Side-chain swaps in a minibinder against a mycobacterial short-chain dehydrogenase

The target was a short-chain dehydrogenase from Mycobacteriaceae, possibly one domain of the full protein.

Target sequence: MPAALITGASSGIGRELARLFAADGVDVVVVSSERSVAALTALAEEVRSRHGVRVDTITMDLATPGAGRDLVGRVDALGVGIEYLVNNAGVGILGLTVQESDPAAVSRMVQLNVVTLTDLTLLYAARMVKAGHGAILNVGSVAG

Starting binder sequence: MAKNTLTKKLIIKDGKIVLLANISLEEGSEEDYLEEIYRFLKHLEPIDPELIESETVSVEDNVVTITQILKPRR

Here is the predicted structure of the unmutated complex.
């Protein structure tokens, strides 16, 4: 059964896409930070109960080095085939992060918004191109 | 200010399509585009032309790249 993998799934467009995939009978793997685990669990319970799809939840810090590869490994262990990848995890950062000059916060922003997103995209795109099907949506904010 | 932008790369292999898409939306525009985003992601349905401000298309080898500037929030 093909599944959708959605990062940043506890809120925003990621949560809404999880609902839409589930309403169409697509199994979902929903990912968020531990900070949002209550919202993620509530989403999983909602979509399981309403649509009867398989829902797997993963909480992890995607702003750490190697997180993209780690996530792929955890998803592989679930035994689901990812047909749709939604990269929605990110931090709204342009004005505040640049102004504050906090290297650790900037490093986490780059890791989350750029490195982890790129790793997930490349790892799943390679599989999808080999298989001849699949879709990846990368969700960004409008930034200068 | 940056505009609402959707970039689609359609990778065509053996008569099949893999979609790589990047979407950048102004905060608060998500509800306006949610159903359109879902339909194009799952079904490759084109974005409603009334929502498109401008569009460019390029083709290189087996990849078609479409960049659409979407109209501002209503």
């Amino acid at each position: 059964m093909p599944a959708a993998l959605i990062t940043g799934a506890s809120s925003g467009i990621g949560r809404e896409l999880a609902r839409l995939f589930a309403a169409d009978g697509v199994d979902v793997v929903v990912v968020s930070s531990e900070r949002s685990v209550a919202a993620l669990t509530a989403l999983a319970e909602e979509v399981r109960s309403r649509h009867g799809v398989r829902v797997d939840t993963i909480t992890m810090d995607l702003a750490t080095p190697g997180a993209g590869r780690d996530l792929v490994g955890r998803v592989d262990a679930l035994g689901v085939g990812i047909e749709y990848l939604v990269n929605n995890a990110g931090v709204g950062i342009l004005g505040l992060t640049v102004q504050e000059s906090d290297p650790a916060a900037v490093s986490r922003m780059v890791q989350l918004n750029v490195v982890t997103l790129t790793d997930l995209t490349l790892l799943y795109a390679a599989r999808m191109v080999k298989a001849g099907h699949g879709a990846i949506l990368n969700v960004g904010s409008v930034a200068g | 200010m940056a505009k609402n932008t959707l970039t689609k790369k359609l990778i065509i292999k053996d008569g099949k399509i893999v979609l790589l898409a990047n979407i950048s939306l102004e905060e608060g525009s998500e509800e306006d585009y949610l159903e359109e985003i879902y339909r194009f992601l799952k079904h490759l349905e084109p974005i409603d032309p009334e929502l498109i401000e401008s569009e460019t298309v390029s083709v290189e080898d087996n990849v078609v790249t479409i960049t659409q500037i979407l109209k501002p929030r209503r």

Nothing here rests on a binding measurement; every structure and every outcome is a computed prediction.

The first design carried I23V, which left predicted affinity about where it was. Binder I23, in the second strand, lay against target L137 and V139 and formed backbone hydrogen bonds with target N138 and G140. Valine kept all of this, suggesting that a smaller branched, nonpolar side chain could do the same job. The starting binder remained the current lead.

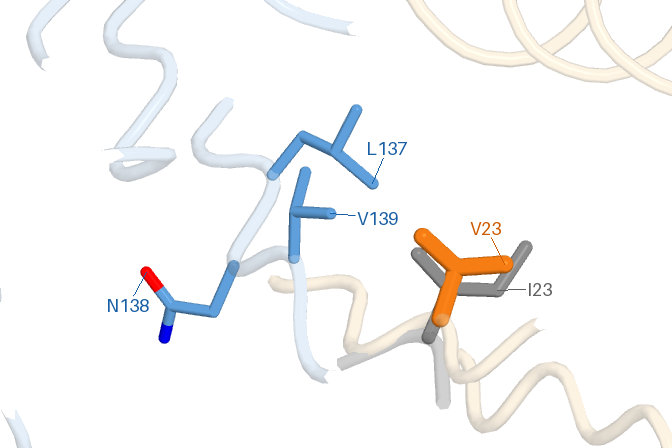
I23V beside target L137, N138 and V139, with the old side chain in gray, the new one in orange and target residues in blue. The close-ups each come from a single predicted structure, whose polar contacts are dashed; the text goes by what most predictions agree on, which may be fewer bonds.

L34G, in the binder's first helix, gave a poorer predicted binder. The leucine had rested on a target helix, touching I13, E16, L17 and L20, whereas glycine only grazed the last three. A new contact between binder I37 and target L137 did not make up the difference. The likely cost was lost nonpolar burial, perhaps compounded by glycine's tendency to loosen helices. The swap was dropped.

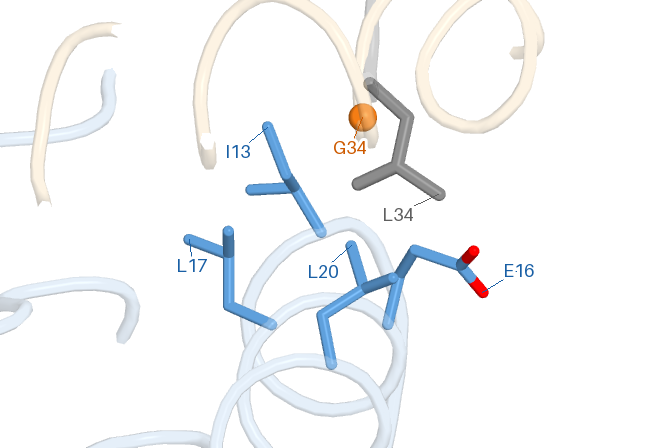
L34G with target I13, E16, L17 and L20.

With E26I, the design came out ahead in the prediction. The glutamate, in the binder's second strand, had hardly reached target V142. Isoleucine settled against that valine, and neighboring binder E27 gained a backbone hydrogen bond to it. A branched, nonpolar residue suits both a strand and a valine partner, so it may have helped extend the pairing between the chains. This design became the current lead.

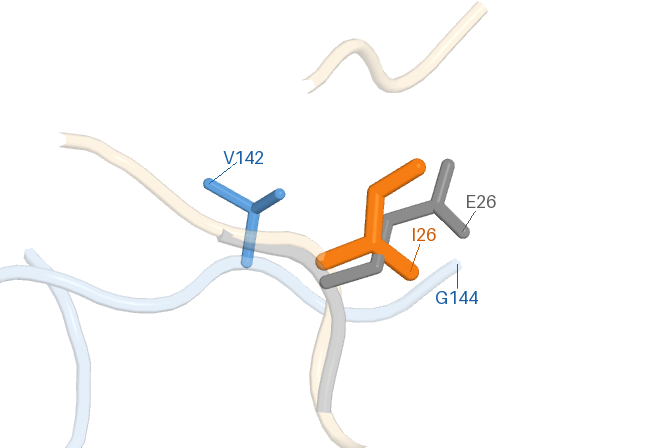
E26I with target V142 and G144.

S24P was strongly disfavored by the calculation. Binder S24 had only brushed target G140 and V142, but with proline there the complex could not be modelled reliably, leaving no new contacts to compare. Proline lacks a backbone NH and restricts the shape of the chain, so it plausibly distorted the second strand between two residues that bonded to the target's backbone. Serine was retained.

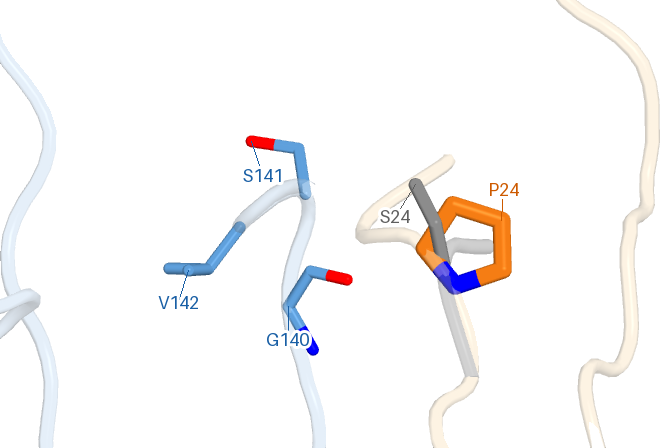
S24P with target G140, S141 and V142.

The L19F swap was expected to reduce affinity sharply. Binder L19, earlier in the same strand, made backbone hydrogen bonds with target G134 and I136 and set its side chain against A135. Phenylalanine preserved the bonds but lost the A135 contact, while binder N22 picked up a contact with target N138. The ring may have been a poor fit for the space leucine filled, although the contacts alone hardly explained so large a penalty. The current lead stood.

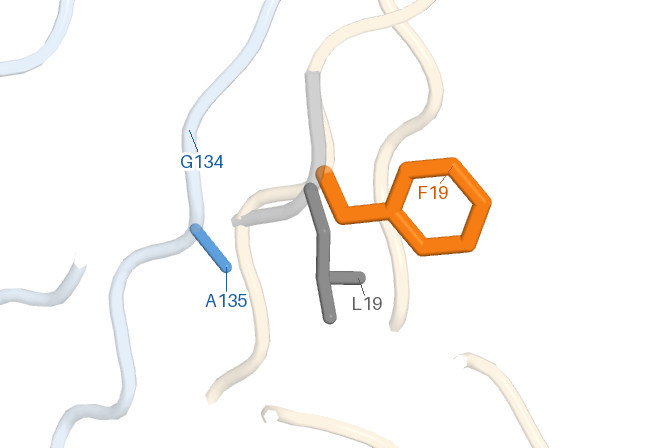
L19F with target G134 and A135.

L19E, at the same position, fell far behind the current lead in the prediction and was not kept. Again the backbone bonds survived and the contact with target A135 disappeared, and this time binder I26 also lost touch with target V142. A charge would be costly in a nonpolar site, but the result with phenylalanine showed that hydrophobicity was not enough. Together they suggested that leucine's particular shape mattered here.

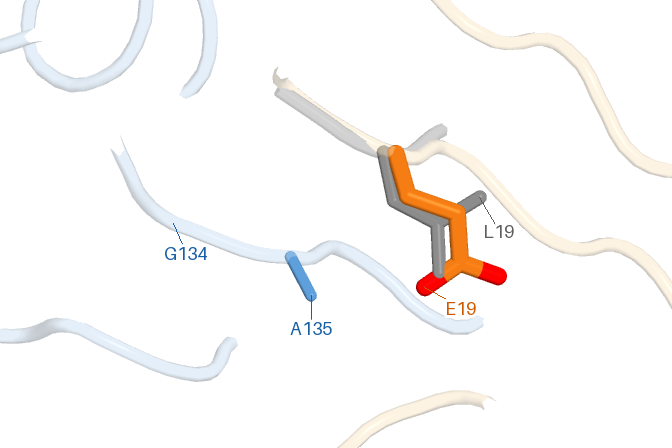
L19E with target G134 and A135.

The design carrying L25H was expected to be a weaker binder. In the current lead, binder L25 paired its backbone with target G140 and V142. Histidine lost those hydrogen bonds and stayed only loosely near target G140, S141 and V142, and the bond from binder E27 to V142 went too. Although binder E30 gained a contact with target I13, the polar ring appeared to unsettle this end of the strand pairing. Leucine stayed.

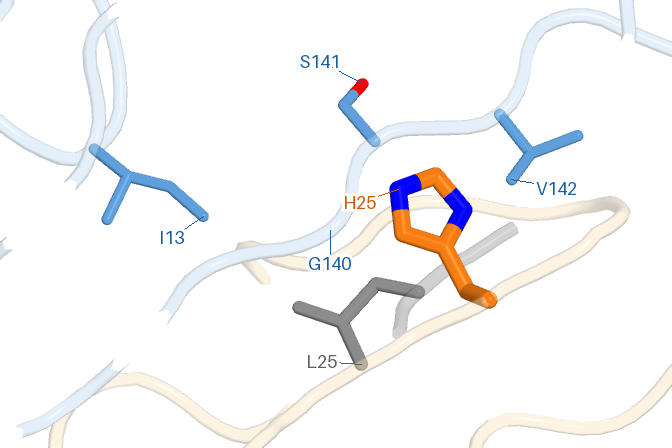
L25H with target I13, G140, S141 and V142.

A21M produced a much better predicted binder. Binder A21, in the middle of the second strand, already formed backbone hydrogen bonds with target I136 and N138. Methionine kept them and added side-chain contact with target L137, probably because its long, flexible, nonpolar chain filled space that alanine left empty. The gain came even though binder E31 now sat near the like charge of target E16. The current lead became the design with both E26I and A21M.

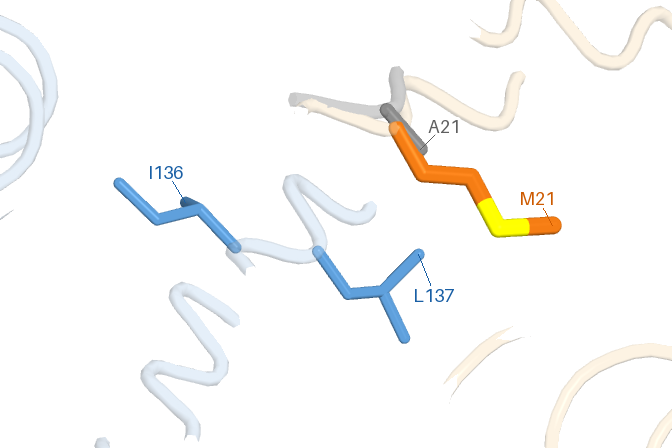
A21M with target I136 and L137.

Reversing a charge with K16E made no appreciable difference to predicted binding. Binder K16, in the second strand, touched G132 in a target loop, and glutamate did the same. Neither side chain formed a salt bridge with the target, which may explain why the sign of the charge mattered so little. The swap was not adopted.

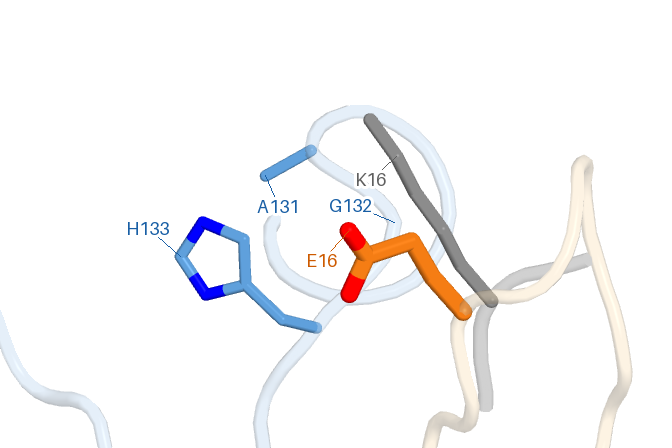
K16E with target A131, G132 and H133.

T5I came out level with the current lead in the prediction. This position, in the binder's first strand, had no consistent contact with the target as either threonine or isoleucine, so the added nonpolar surface found no partner there. Elsewhere, binder E30 gained contact with target I13 and binder L41 lost contact with target A135, with no evident net effect. Threonine was kept.

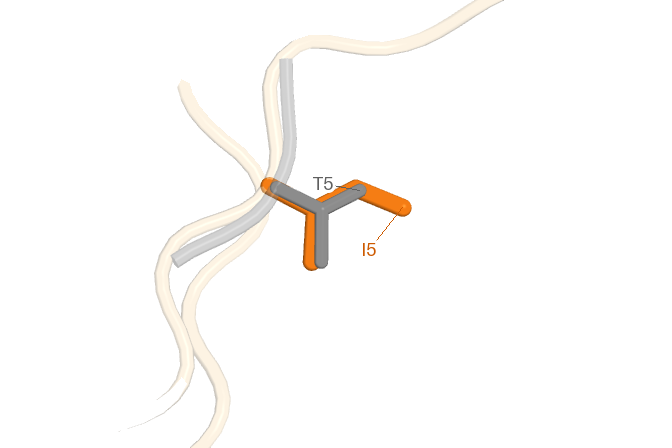
T5I, with no target residue near enough to be drawn.

The calculation neither favored nor disfavored L41F. Binder L41, in the first helix, lay against target F21, A135 and L137, where the target's helix met its strand. Phenylalanine kept those partners and also reached target Y84 and I136. Along the binder helix, however, L34 lost target I13 and I37 lost target L137, while E30 gained I13 and E31 moved away from target E16. The larger ring seemed to rearrange the packing without improving it, and the current lead was unchanged.

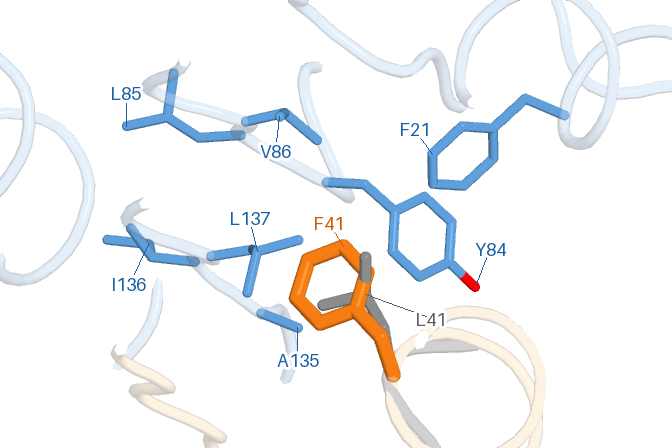
L41F with target F21, Y84, L85, V86, A135, I136 and L137.

Swapping in methionine with L20M was expected to leave affinity essentially unchanged. Binder L20, in the second strand, made only glancing contact with target I136 in the current lead, and methionine was just as loosely associated with I136 and T121. Binder L41 also lost its contact with target A135. Unlike the methionine next door at binder position 21, this one found no firm hold on the target, and it was not carried forward.

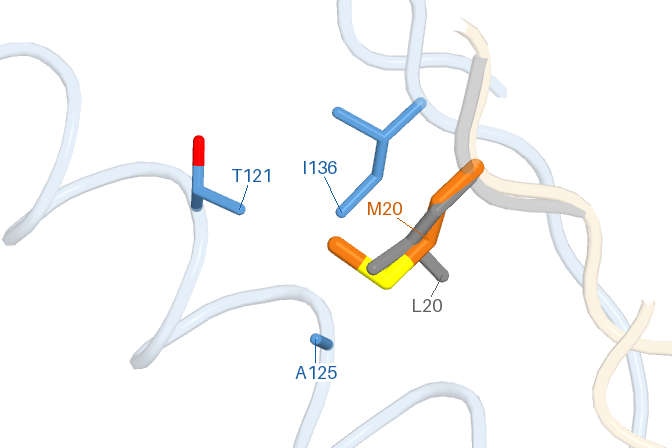
L20M with target T121, A125 and I136.

Y38V came out behind in the prediction. From the binder's first helix, Y38 had covered target L17, L20, F21 and D24, with hydrogen bonds to D24 and to the backbone of L20. Valine reached only target L20 and F21 and made neither bond. Binder L34 also lost target L20, and binder L41 lost target F21 and A135. New contacts from binder E30, E35 and K42 did not compensate. Tyrosine was retained, and its combination of a broad ring and a hydroxyl probably suited this nonpolar patch with a polar edge.

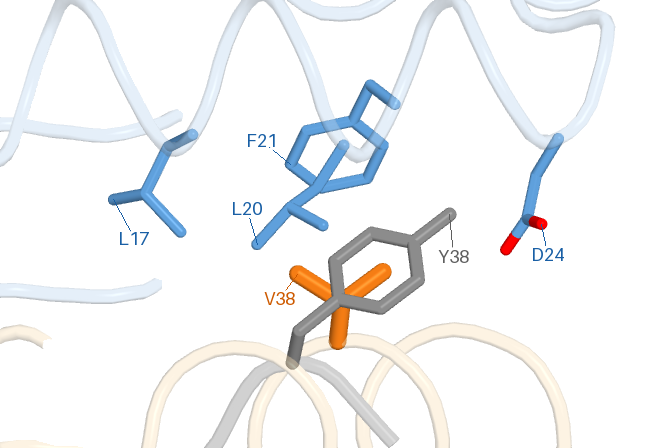
Y38V with target L17, L20, F21 and D24.

With H43N, the design was neither a better nor a poorer predicted binder. Binder H43, in the same helix, had formed a hydrogen bond with target D24, while asparagine made no lasting contact with the target. Binder K42 came into contact with D24 instead. Either that offset the loss or the histidine's bond had been worth little. The current lead stayed as it was.

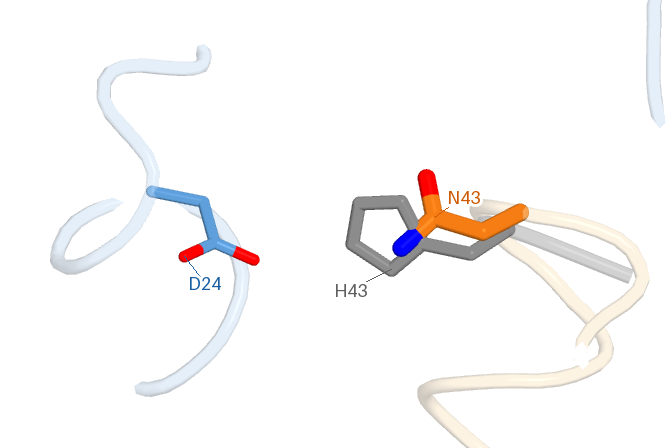
H43N with target D24.

I23K was expected to reduce affinity. Lysine kept the backbone bonds to target N138 and G140, but gave up the isoleucine's contacts with target L137 and V139 and touched I13 instead. Binder L25 gained contact with target G140, yet both L25 and E27 lost their backbone bonds to target V142, and binder N22 lost its hydrogen bond to target N138. Since valine had been tolerated here in the starting binder, the site seemed to call for a branched, nonpolar residue over a long, charged one. The swap was discarded.

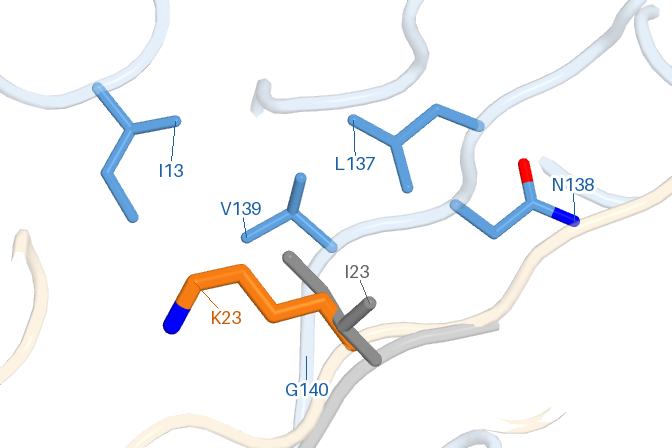
I23K with target I13, L137, N138, V139 and G140.

L34V was expected to bind about as strongly as the current lead. Valine held on to target I13 and L17 while giving up the leucine's contacts with target E16 and L20. Binder E30 gained contact with target I13, and binder E31 no longer sat close to target E16. Set beside the earlier glycine result, this suggested that a modest nonpolar side chain was enough at this position. With no predicted gain, leucine remained.

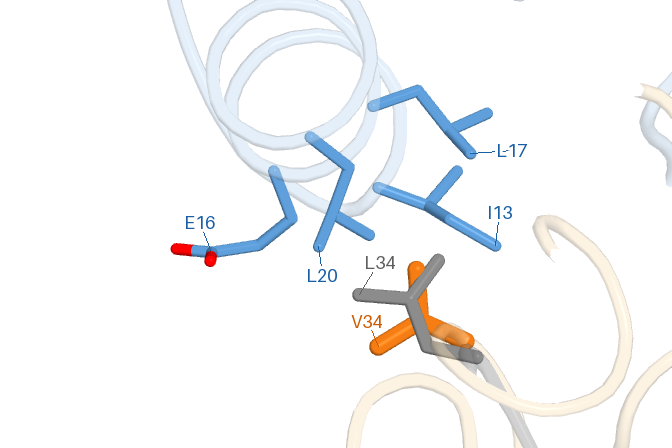
L34V with target I13, E16, L17 and L20.

The calculation disfavored L41A. Alanine still touched target L137 but could not reach F21 or A135 as leucine had. Binder M21 also lost target L137 and binder L34 lost target I13, and neither a new contact from binder E30 to I13 nor the separation of binder E31 from target E16 made up for this. Given that phenylalanine had been tolerated, the position appeared to need nonpolar bulk, possibly to support its neighbors as well. The swap was not kept.

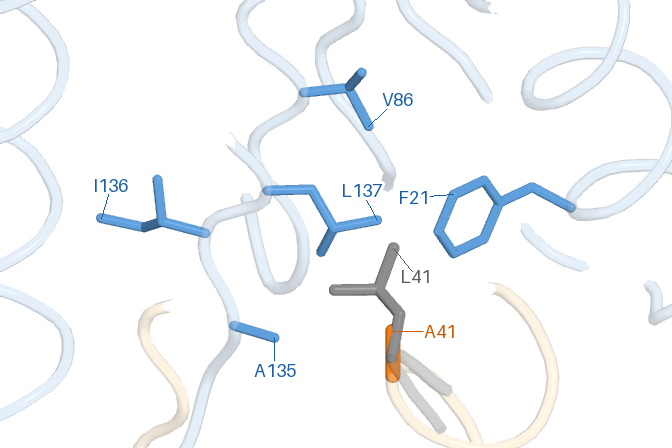
L41A with target F21, V86, A135, I136 and L137.

The best design overall carried E26I and A21M. It was a far better predicted binder than the starting design, and its interface was modelled with confidence.

Final binder sequence: MAKNTLTKKLIIKDGKIVLLMNISLIEGSEEDYLEEIYRFLKHLEPIDPELIESETVSVEDNVVTITQILKPRR

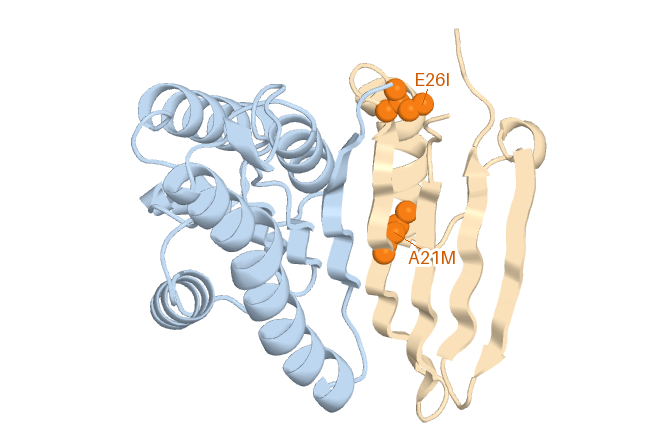
The whole final complex, with the target in pale blue, the binder in pale orange and the side chains that differ from the start as orange spheres.

For this target, the predictions favored a binder strand paired along target G134 to V142, through the backbones of binder L19, M21, I23, L25 and E27. The preferred side chains were leucine at binder position 19 against target A135, methionine at 21 against L137, isoleucine or valine at 23 against L137 and V139, and leucine at 25. Isoleucine was favored over glutamate at 26, though its direct contact with target V142 was not a steady feature of the final model. Binder I11 and V18 added nonpolar contacts around target V129, but neither was varied.

The predictions also favored a binder helix covering target I13, L17, L20 and F21, with leucine or valine at binder position 34, tyrosine at 38 to reach target D24, and leucine or phenylalanine at 41. Binder positions 5, 16, 20 and 43 each tolerated the one swap tried. The changes to avoid, by these calculations, were proline within the pairing strand, phenylalanine or glutamate at 19, lysine at 23, histidine at 25, and trimming the helix to glycine at 34, valine at 38 or alanine at 41.